# A minibinder against a MobA-like NTP transferase domain

The target is a MobA-like NTP transferase domain-containing protein from Desulfurobacteriaceae.

Target sequence: MRVIFEPFKEFSPIFGIYTGMRASRFDRILFVPGDLPLLKGEFISEFSREIPPAVLVEGERLHSLLFLISKFSLPIVEEFLKSGGHKLRELHQRLSSRLVPFEKFRYLDYRAVSLLNVNRKEDYIEAVCR

Starting binder, 80 residues: MSFRIPFDEGDYVDVDVTVHPDGTRSGIISREADAPNIKVHVFLYEDLSPFAPSDEEFDRIVAGHARLVQELVRAIREND

Backbone model:
């Protein structure tokens, strides 16, 4: 047997998505990325009501780790991993994820603070640890 | 490695940390919302770490995200 060690597959968030879905006792799973430390509860609460599969978009920007999925989609995620898939945009294409624009929720977060990436280490730790 | 971070009134979040062969770490922080029927996941993947956190910084990042998940779950529950 030839073992091809693909670093992207072992460190890919898609494997974390797969294991999280398998572990859930509930039909609906909301995935939230760790690089958005300023996420507002009001926004997330409303987004969590979307019909899965749904992924948040901001203009042309796909927030590929901010999405809602059903356990019913688990076979699609498993097949994607087995086929060697590792790109989150491709996963959402395979899922046929509905693109939900942040504009639907802007009344809850006018300045889009929820979607702010923090680029400096000290600022990130301060934001997460506040 | 798996553990639970407690919060007030008997609340908690679950933490699962994976240490990868290259020494980097990723984590899943999760809690189930009783209503609606939903589970919240937050990924603390190494790619969040262009900042290359120390062990102490990583622990602080995990604790901070645990608080975030707990707040998000509360918001989901209150809107049900």
């Amino acid at each position: 047997m030839r073992v091809i060690f693909e670093p992207f597959k072992e460190f890919s968030p898609i494997f974390g998505i797969y294991t999280g879905m398998r572990a859930s006792r509930f039909d609906r799973i909301l995935f939230v990325p760790g690089d958005l430390p300023l996420l507002k509860g009001e926004f997330i609460s409303e987004f969590s009501r979307e019909i899965p599969p749904a992924v948040l978009v901001e203009g042309e920007r796909l927030h590929s780790l901010l999405f809602l999925i059903s356990k019913f989609s688990l076979p699609i995620v498993e097949e994607f991993l087995k086929s060697g898939g590792h790109k989150l945009r491709e996963l959402h294409q395979r899922l046929s994820s509905r693109l939900v624009p942040f504009e639907k929720f802007r009344y809850l977060d006018y300045r889009a603070v929820s979607l702010l990436n923090v680029n400096r280490k000290e600022d990130y730790i301060e934001a997460v640890c506040r | 490695m798996s553990f639970r971070i407690p919060f007030d009134e008997g609340d908690y979040v679950d933490v699962d940390v994976t240490v990868h062969p290259d020494g980097t770490r990723s984590g899943i922080i999760s809690r189930e919302a009783d209503a609606p029927n939903i589970k919240v996941h937050v990924f603390l993947y190494e790619d969040l770490s262009p900042f290359a956190p120390s062990d102490e910084e990583f622990d602080r990042i995990v604790a901070g995200h645990a608080r975030l998940v707990q707040e998000l779950v509360r918001a989901i529950r209150e809107n049900d």

## The site

The binder's fourth strand pairs with the target strand running from Arg28 to Pro33, extending the sheet through backbone hydrogen bonds. On one side, binder side chains meet the target's Phe11, Pro13 and Phe31. On the other, the binder's helix lies across the target's Val32, Ile44 and Ser48 and reaches Lys121 and Tyr124.

All structures and binding outcomes here are computed predictions, not experimental measurements. Each step makes one or more substitutions in the binder and is compared with the best design so far, called the template.

## The helix and the pairing strand

Step 1, Glu57→Asn, is predicted to bind worse. In the binder's helix, Glu57 forms a salt bridge with target Lys121 and packs against Ile125. The shorter, neutral Asn makes no lasting contact, and binder Phe51 also loses its hydrogen bond to that lysine. The charge pair probably helps anchor this edge of the interface.

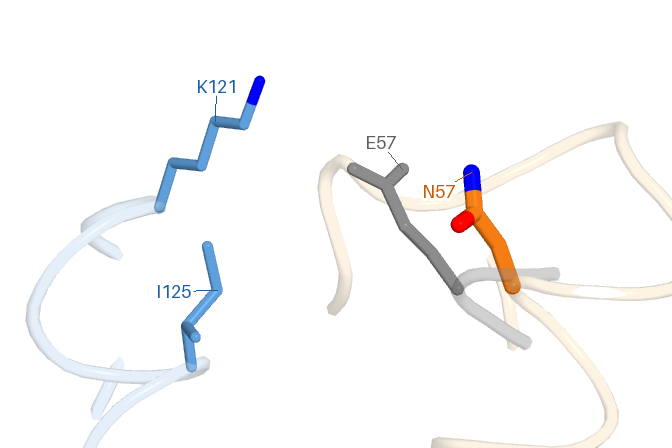
Glu57→Asn beside target Lys121 and Ile125, with the old side chain in gray, the new one in orange and target residues in blue. Throughout, dashed lines are the polar contacts of just the one model drawn; some don't hold up in repeat predictions, and the text doesn't count them.

With Tyr45→Glu in step 2, predicted affinity is lower. The tyrosine, on the pairing strand, rests against target Phe11 and Pro13, whereas Glu only grazes Pro13. A carboxylate is likely a poor replacement for a ring on this nonpolar patch. The starting design remains the template.

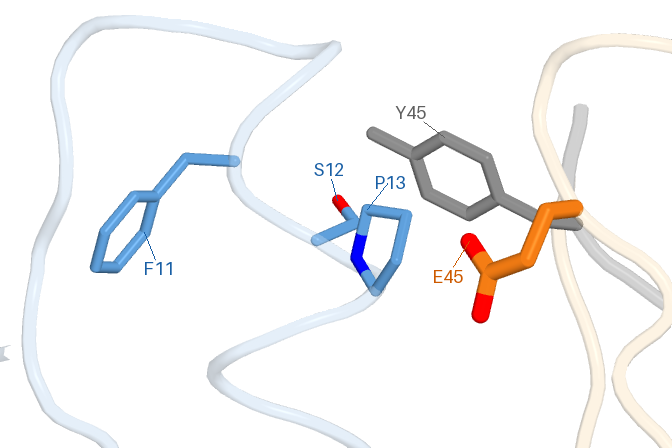
Tyr45→Glu near target Phe11, Ser12 and Pro13.

Step 3, His41→Ser + Ala52→Gly, is predicted to stabilize the complex. Ser41 keeps the histidine's backbone hydrogen bonds to target Leu30 and Val32 and its contact with Phe31, but gives up Gly20 and Ile29. Binder Lys39 now reaches both, hydrogen bonding to the Gly20 backbone, perhaps because the smaller serine leaves room. Binder loop position 52 only brushes target Lys121 before and after. Neither substitution is tested alone, so they share the credit, and both enter the template.

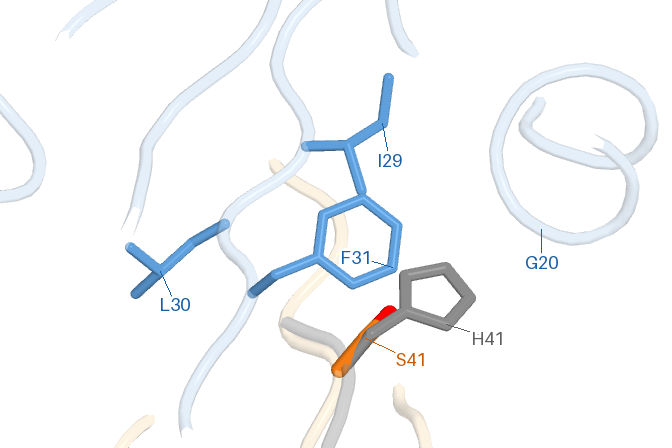
His41→Ser with target Gly20, Ile29, Leu30 and Phe31.

In step 4, Lys39→Ile makes predicted affinity much lower. Ile keeps the strand pairing with target Arg28 and Leu30 and still touches Ile29, but loses Ser24 and cannot offer a side-chain hydrogen bond to Gly20. The pose shifts, and binder Glu32 loses packing and a hydrogen bond at target Arg25.

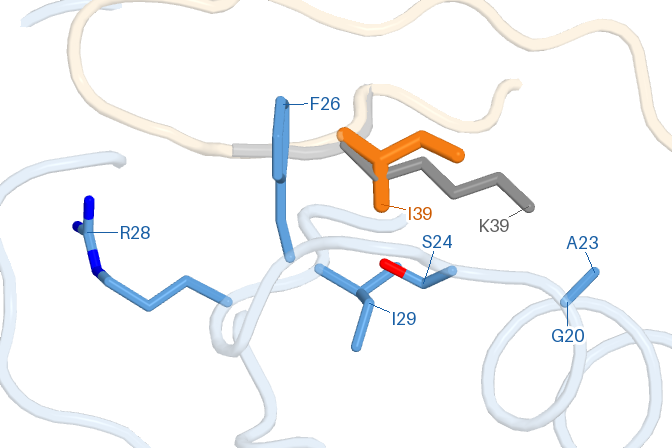
Lys39→Ile among target Gly20, Ser24, Arg28 and Ile29.

Lys39→Trp, step 5, is also predicted to bind far worse. The large ring covers target Ala23, Ser24, Arg25 and Ile29, yet the hydrogen bond to Gly20 disappears again, as does the one from binder Glu32 to the Arg25 backbone. The two variants suggest that, in this pose, a slender side chain with a polar tip is worth more than nonpolar bulk. Lys39 stays.

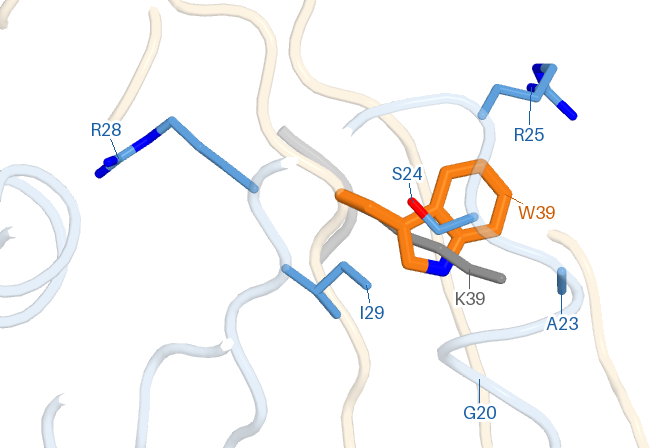
Lys39→Trp among target Gly20, Ala23, Ser24, Arg25 and Ile29.

Step 6, Phe43→Trp + Arg60→Tyr, is predicted to destabilize the complex greatly. Binder Phe43 sits in a hydrophobic pocket formed by target Pro13, Ile17, Phe31, Pro33 and Leu65. Trp preserves the backbone pairing and gains Gly16, but loses Ile17, Phe31 and Pro33, as though too large to seat properly. Binder helix position 60 touches target Cys129 with either residue. The pocket is the likelier cause, though the pair is not separated, and both substitutions are dropped.

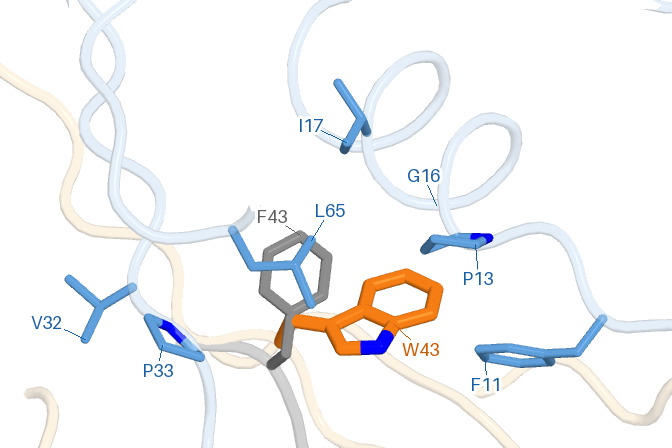
Phe43→Trp with target Pro13, Gly16, Ile17, Pro33 and Leu65.

## The start of the pairing strand

Asn37→Met + Phe51→Gln, step 7, leaves predicted affinity about the same. Both are in binder loops. Met lies against target Phe26 as Asn does, and position 51 has no persistent target contact in either this template or the variant. With little exchanged at the interface, the template is kept.

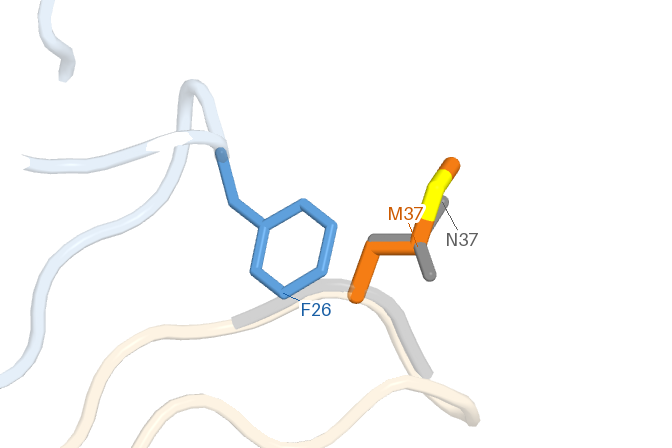
Asn37→Met beside target Phe26.

For step 8, Ile38→Arg, predicted affinity is higher. The isoleucine packs against target Arg28. The arginine instead reaches a target helix, hydrogen bonding to the side chain and backbone of Ser45 and to Ser48. These bonds plausibly outweigh the cost of lying against the positively charged target Arg49, and the loss of the salt bridge from binder Glu32 to target Arg25.

The pose also changes, with the pairing strand sliding by two residues. Binder Ser41 now pairs with target Arg28 and Leu30, Phe43 with Leu30 and Val32, and Tyr45 with Val32 and Gly34. Binder Lys39 moves onto target Phe26, and Val40 takes over the contact with Arg28. The gain may owe as much to this new register as to the arginine's own bonds. This design becomes the template, so strand positions now have different neighbours.

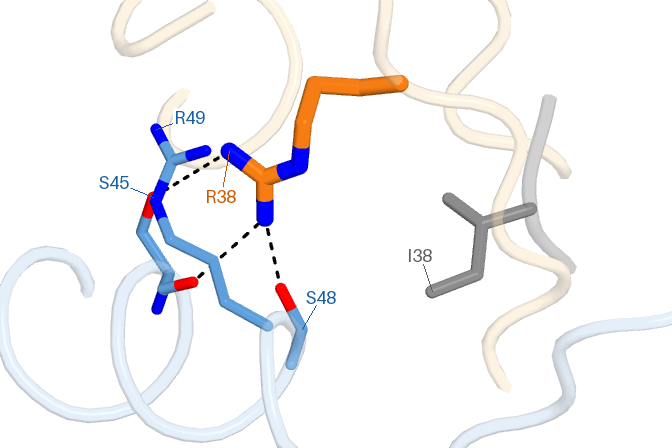
Ile38→Arg with target Ser45, Ser48 and Arg49, the earlier binder superimposed on the new pose.

## The strand's two faces and the nearby loops

Step 9, Tyr45→Leu, is predicted to bind about as well as the template. Tyr touches target Pro13, while Leu settles against Gly16, Ile17 and Phe31. Elsewhere, binder Glu46 loses its hydrogen bond to target Tyr124. The gains and losses seem to balance, and Tyr stays.

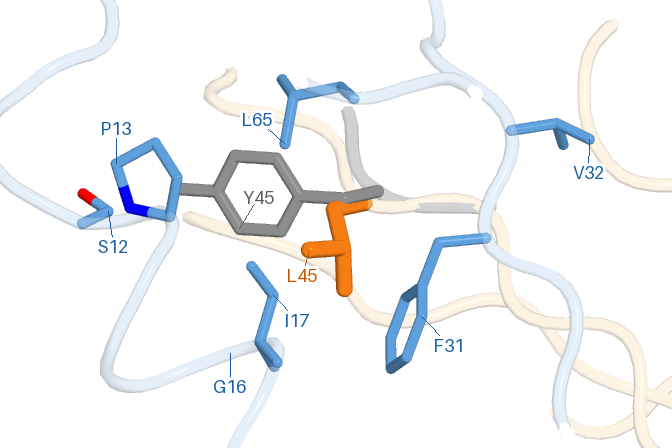
Tyr45→Leu with target Pro13, Gly16, Ile17 and Phe31.

In step 10, Tyr45→Leu + Pro50→Arg again brings no real change in predicted affinity. Leu makes the same pocket contacts. In the binder's loop, Arg50 adds a hydrogen bond to target Asn119 where proline has no stable contact. Since Leu alone is neutral, that bond appears to be worth little, perhaps because water competes for it. Neither substitution is kept.

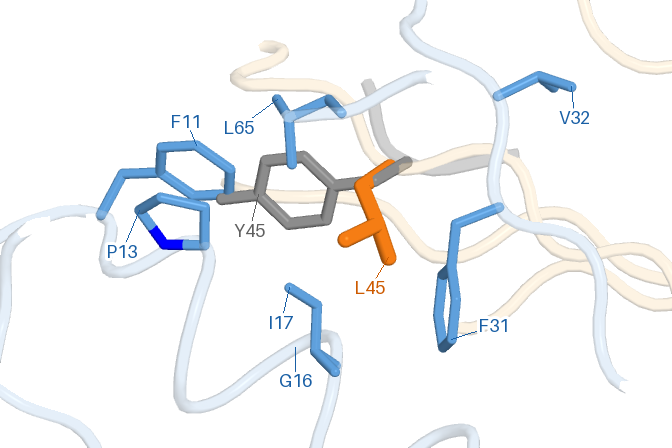
Tyr45→Leu, from the variant that also carries Pro50→Arg, near target Pro13, Gly16, Ile17 and Phe31.

Ala33→Leu + Leu44→Phe, step 11, is predicted to bind much worse. Position 33, on the binder's third strand, scarcely meets target Phe26 either way. On the pairing strand, Leu44 packs against target Val32 and Gly34, but Phe keeps only Val32. Binder Glu46 and Phe51 also lose their hydrogen bonds to target Tyr124 and Lys121. The ring may fit poorly here, although a cost from Leu33 cannot be excluded. The template stands.

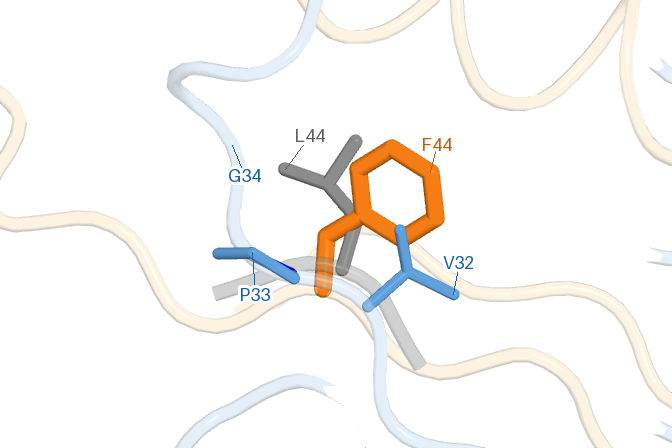
Leu44→Phe against target Val32, Pro33 and Gly34.

With Pro21→Glu in step 12, the predicted stability of the complex is essentially unchanged. The proline, in a binder loop, touches target Phe11, and Glu makes no sustained contact. This peripheral packing appears dispensable, but removing it brings no benefit, so Pro stays.

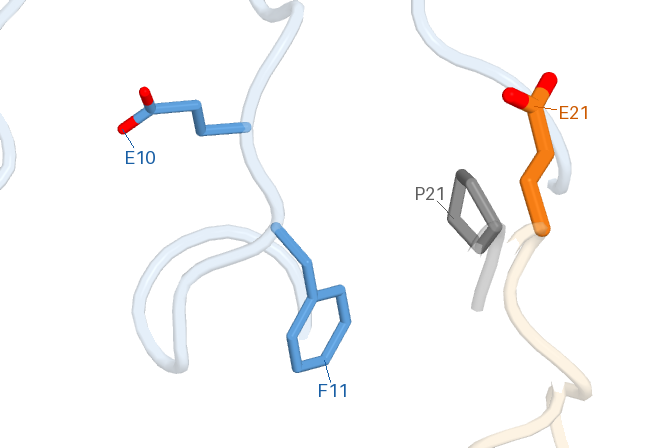
Pro21→Glu near target Glu10 and Phe11.

Step 13, Val40→Arg, is predicted to destabilize the complex severely and is not kept. Val packs against target Arg28. Arg does too, and adds a hydrogen bond to the target's Ser48 backbone, but brings its positive charge close to that of Arg28. Repulsion is a likely cause, perhaps along with the loss of valine's preference for strands. Binder Arg38 tolerates a similar neighbour, possibly because its hydrogen bonds compensate better.

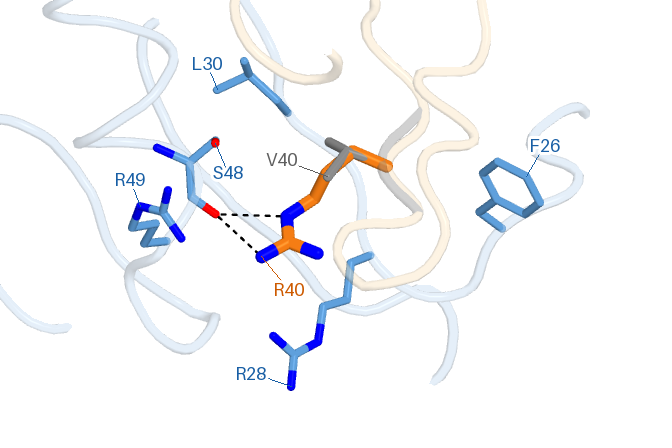
Val40→Arg among target Arg28, Leu30, Ser48 and Arg49.

Tyr45→Trp, step 14, gives a predicted affinity similar to the template's. Trp keeps target Pro13 and adds Leu65, though its backbone bonds to Val32 and Gly34 are no longer seen. In this register, position 45 seems to accept hydrophobic side chains of quite different sizes, and Tyr is retained.

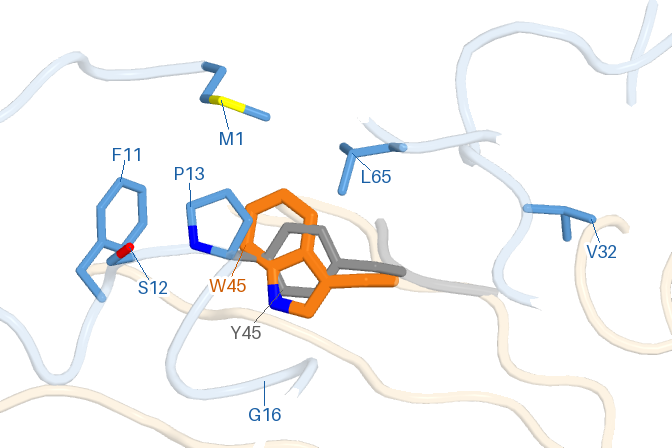
Tyr45→Trp with target Phe11, Pro13, Val32 and Leu65.

Step 15, Ser41→Asp, is predicted to bind neither better nor worse. Ser hydrogen bonds to target Ser24. Asp instead bonds to the backbone of target Arg25 and Phe26, a natural role for a carboxylate, and keeps the strand pairing at this position. Further along, binder Tyr45 loses its backbone bonds, which may offset any gain. Ser remains in the template.

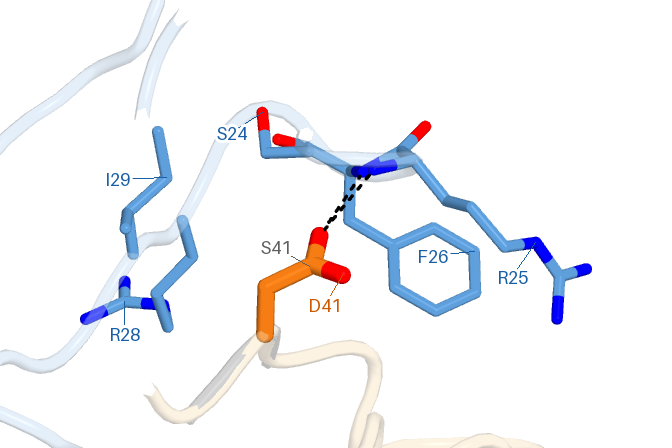
Ser41→Asp beside target Ser24, Arg25 and Phe26.

Combining Pro21→Glu + Tyr45→Leu in step 16 leaves predicted binding level with the template. As in the separate steps, Glu gives up target Phe11, and Leu trades Pro13 for Gly16, Ile17 and Phe31. Two neutral substitutions stay neutral together, and neither is adopted.

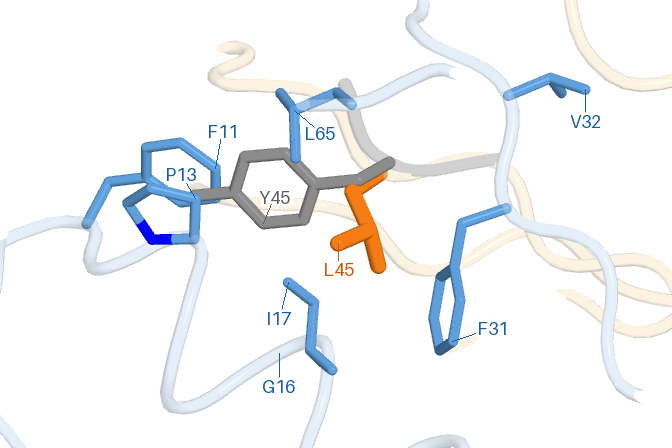
Tyr45→Leu, from the variant that also carries Pro21→Glu, near target Phe11, Pro13, Ile17 and Phe31.

## The binder's helix and flanking loops

For Ile76→Ser, step 17, predicted affinity is far lower. Near the end of the binder's helix, Ile76 packs against target Ser45 and Ser48, the serines that binder Arg38 also engages. The variant cannot be placed reliably on the target, so its contacts are unknown. A small polar residue may leave a gap here or weaken the binder's own helix. Ile is kept.

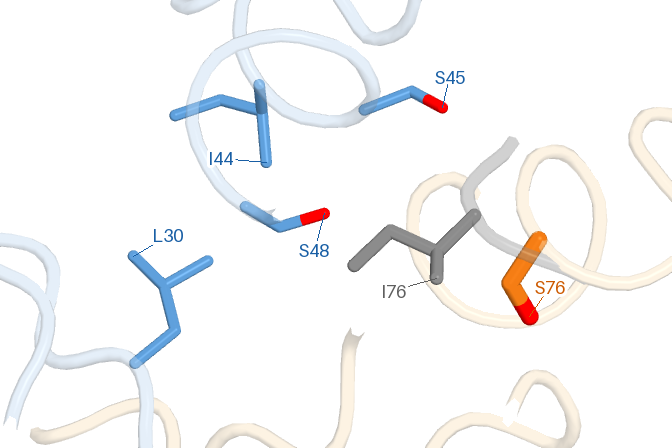
Ile76→Ser near target Leu30, Ile44, Ser45 and Ser48, with the variant superimposed on the template's pose.

Step 18, Lys39→Asn + Phe51→Pro, has little effect on predicted affinity and is not carried forward. Asn touches target Phe26 as Lys does. Position 39 no longer reaches target Gly20 in this register, which may explain its new tolerance. Pro51 loses the phenylalanine's packing on target Lys121 and Tyr124 and its backbone bond to Lys121, suggesting that these contacts are not essential.

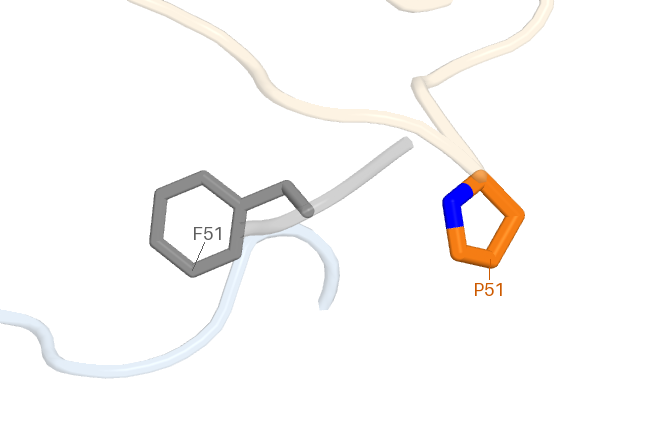
Phe51→Pro, with the earlier binder superimposed on the new pose and no target residue near enough to be drawn.

## The whole interface

The best design is the template from step 8, carrying Ile38→Arg + His41→Ser + Ala52→Gly. It is predicted to bind far better than the starting design, and its interface is modelled with confidence.

Final binder: MSFRIPFDEGDYVDVDVTVHPDGTRSGIISREADAPNRKVSVFLYEDLSPFGPSDEEFDRIVAGHARLVQELVRAIREND

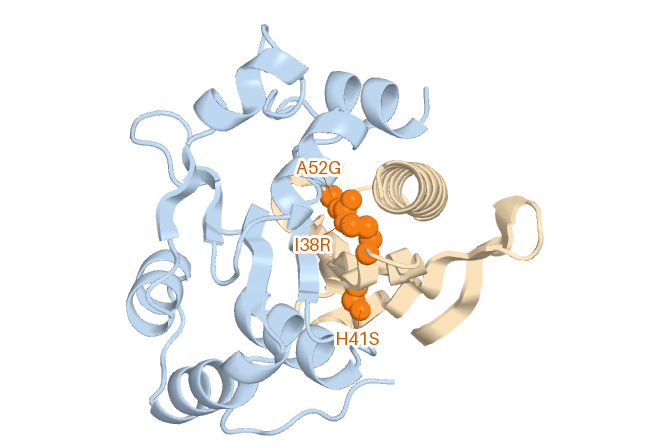
The final complex, with the target in pale blue, the binder in pale orange and side chains that differ from the start as orange spheres.

The predictions favor a binder that pairs a strand with target Arg28 through Gly34, using positions 41, 43 and 45. They favor a small polar residue at 41 (Ser or Asp), Phe at 43 against target Ile29 and Phe31, and a hydrophobic residue at 45 (Tyr, Leu or Trp). On the opposite face, they favor Arg38 bonding to target Ser45 and Ser48, Ile76 packing beside it, an uncharged Val40 against target Arg28, and probably Leu44 over target Val32. An acidic residue at 57 suits target Lys121. Binder loop positions 21, 37, 50 and 51 appear permissive.

The predictions argue against a positive charge at 40, a small polar residue at 76 and, less certainly, larger rings at 43 and 44. In the original register, they also disfavor Glu at 45 and Ile or Trp at 39. Because a single substitution can slide the strand, each preference is best judged by the target surface that the side chain faces in the modelled pose.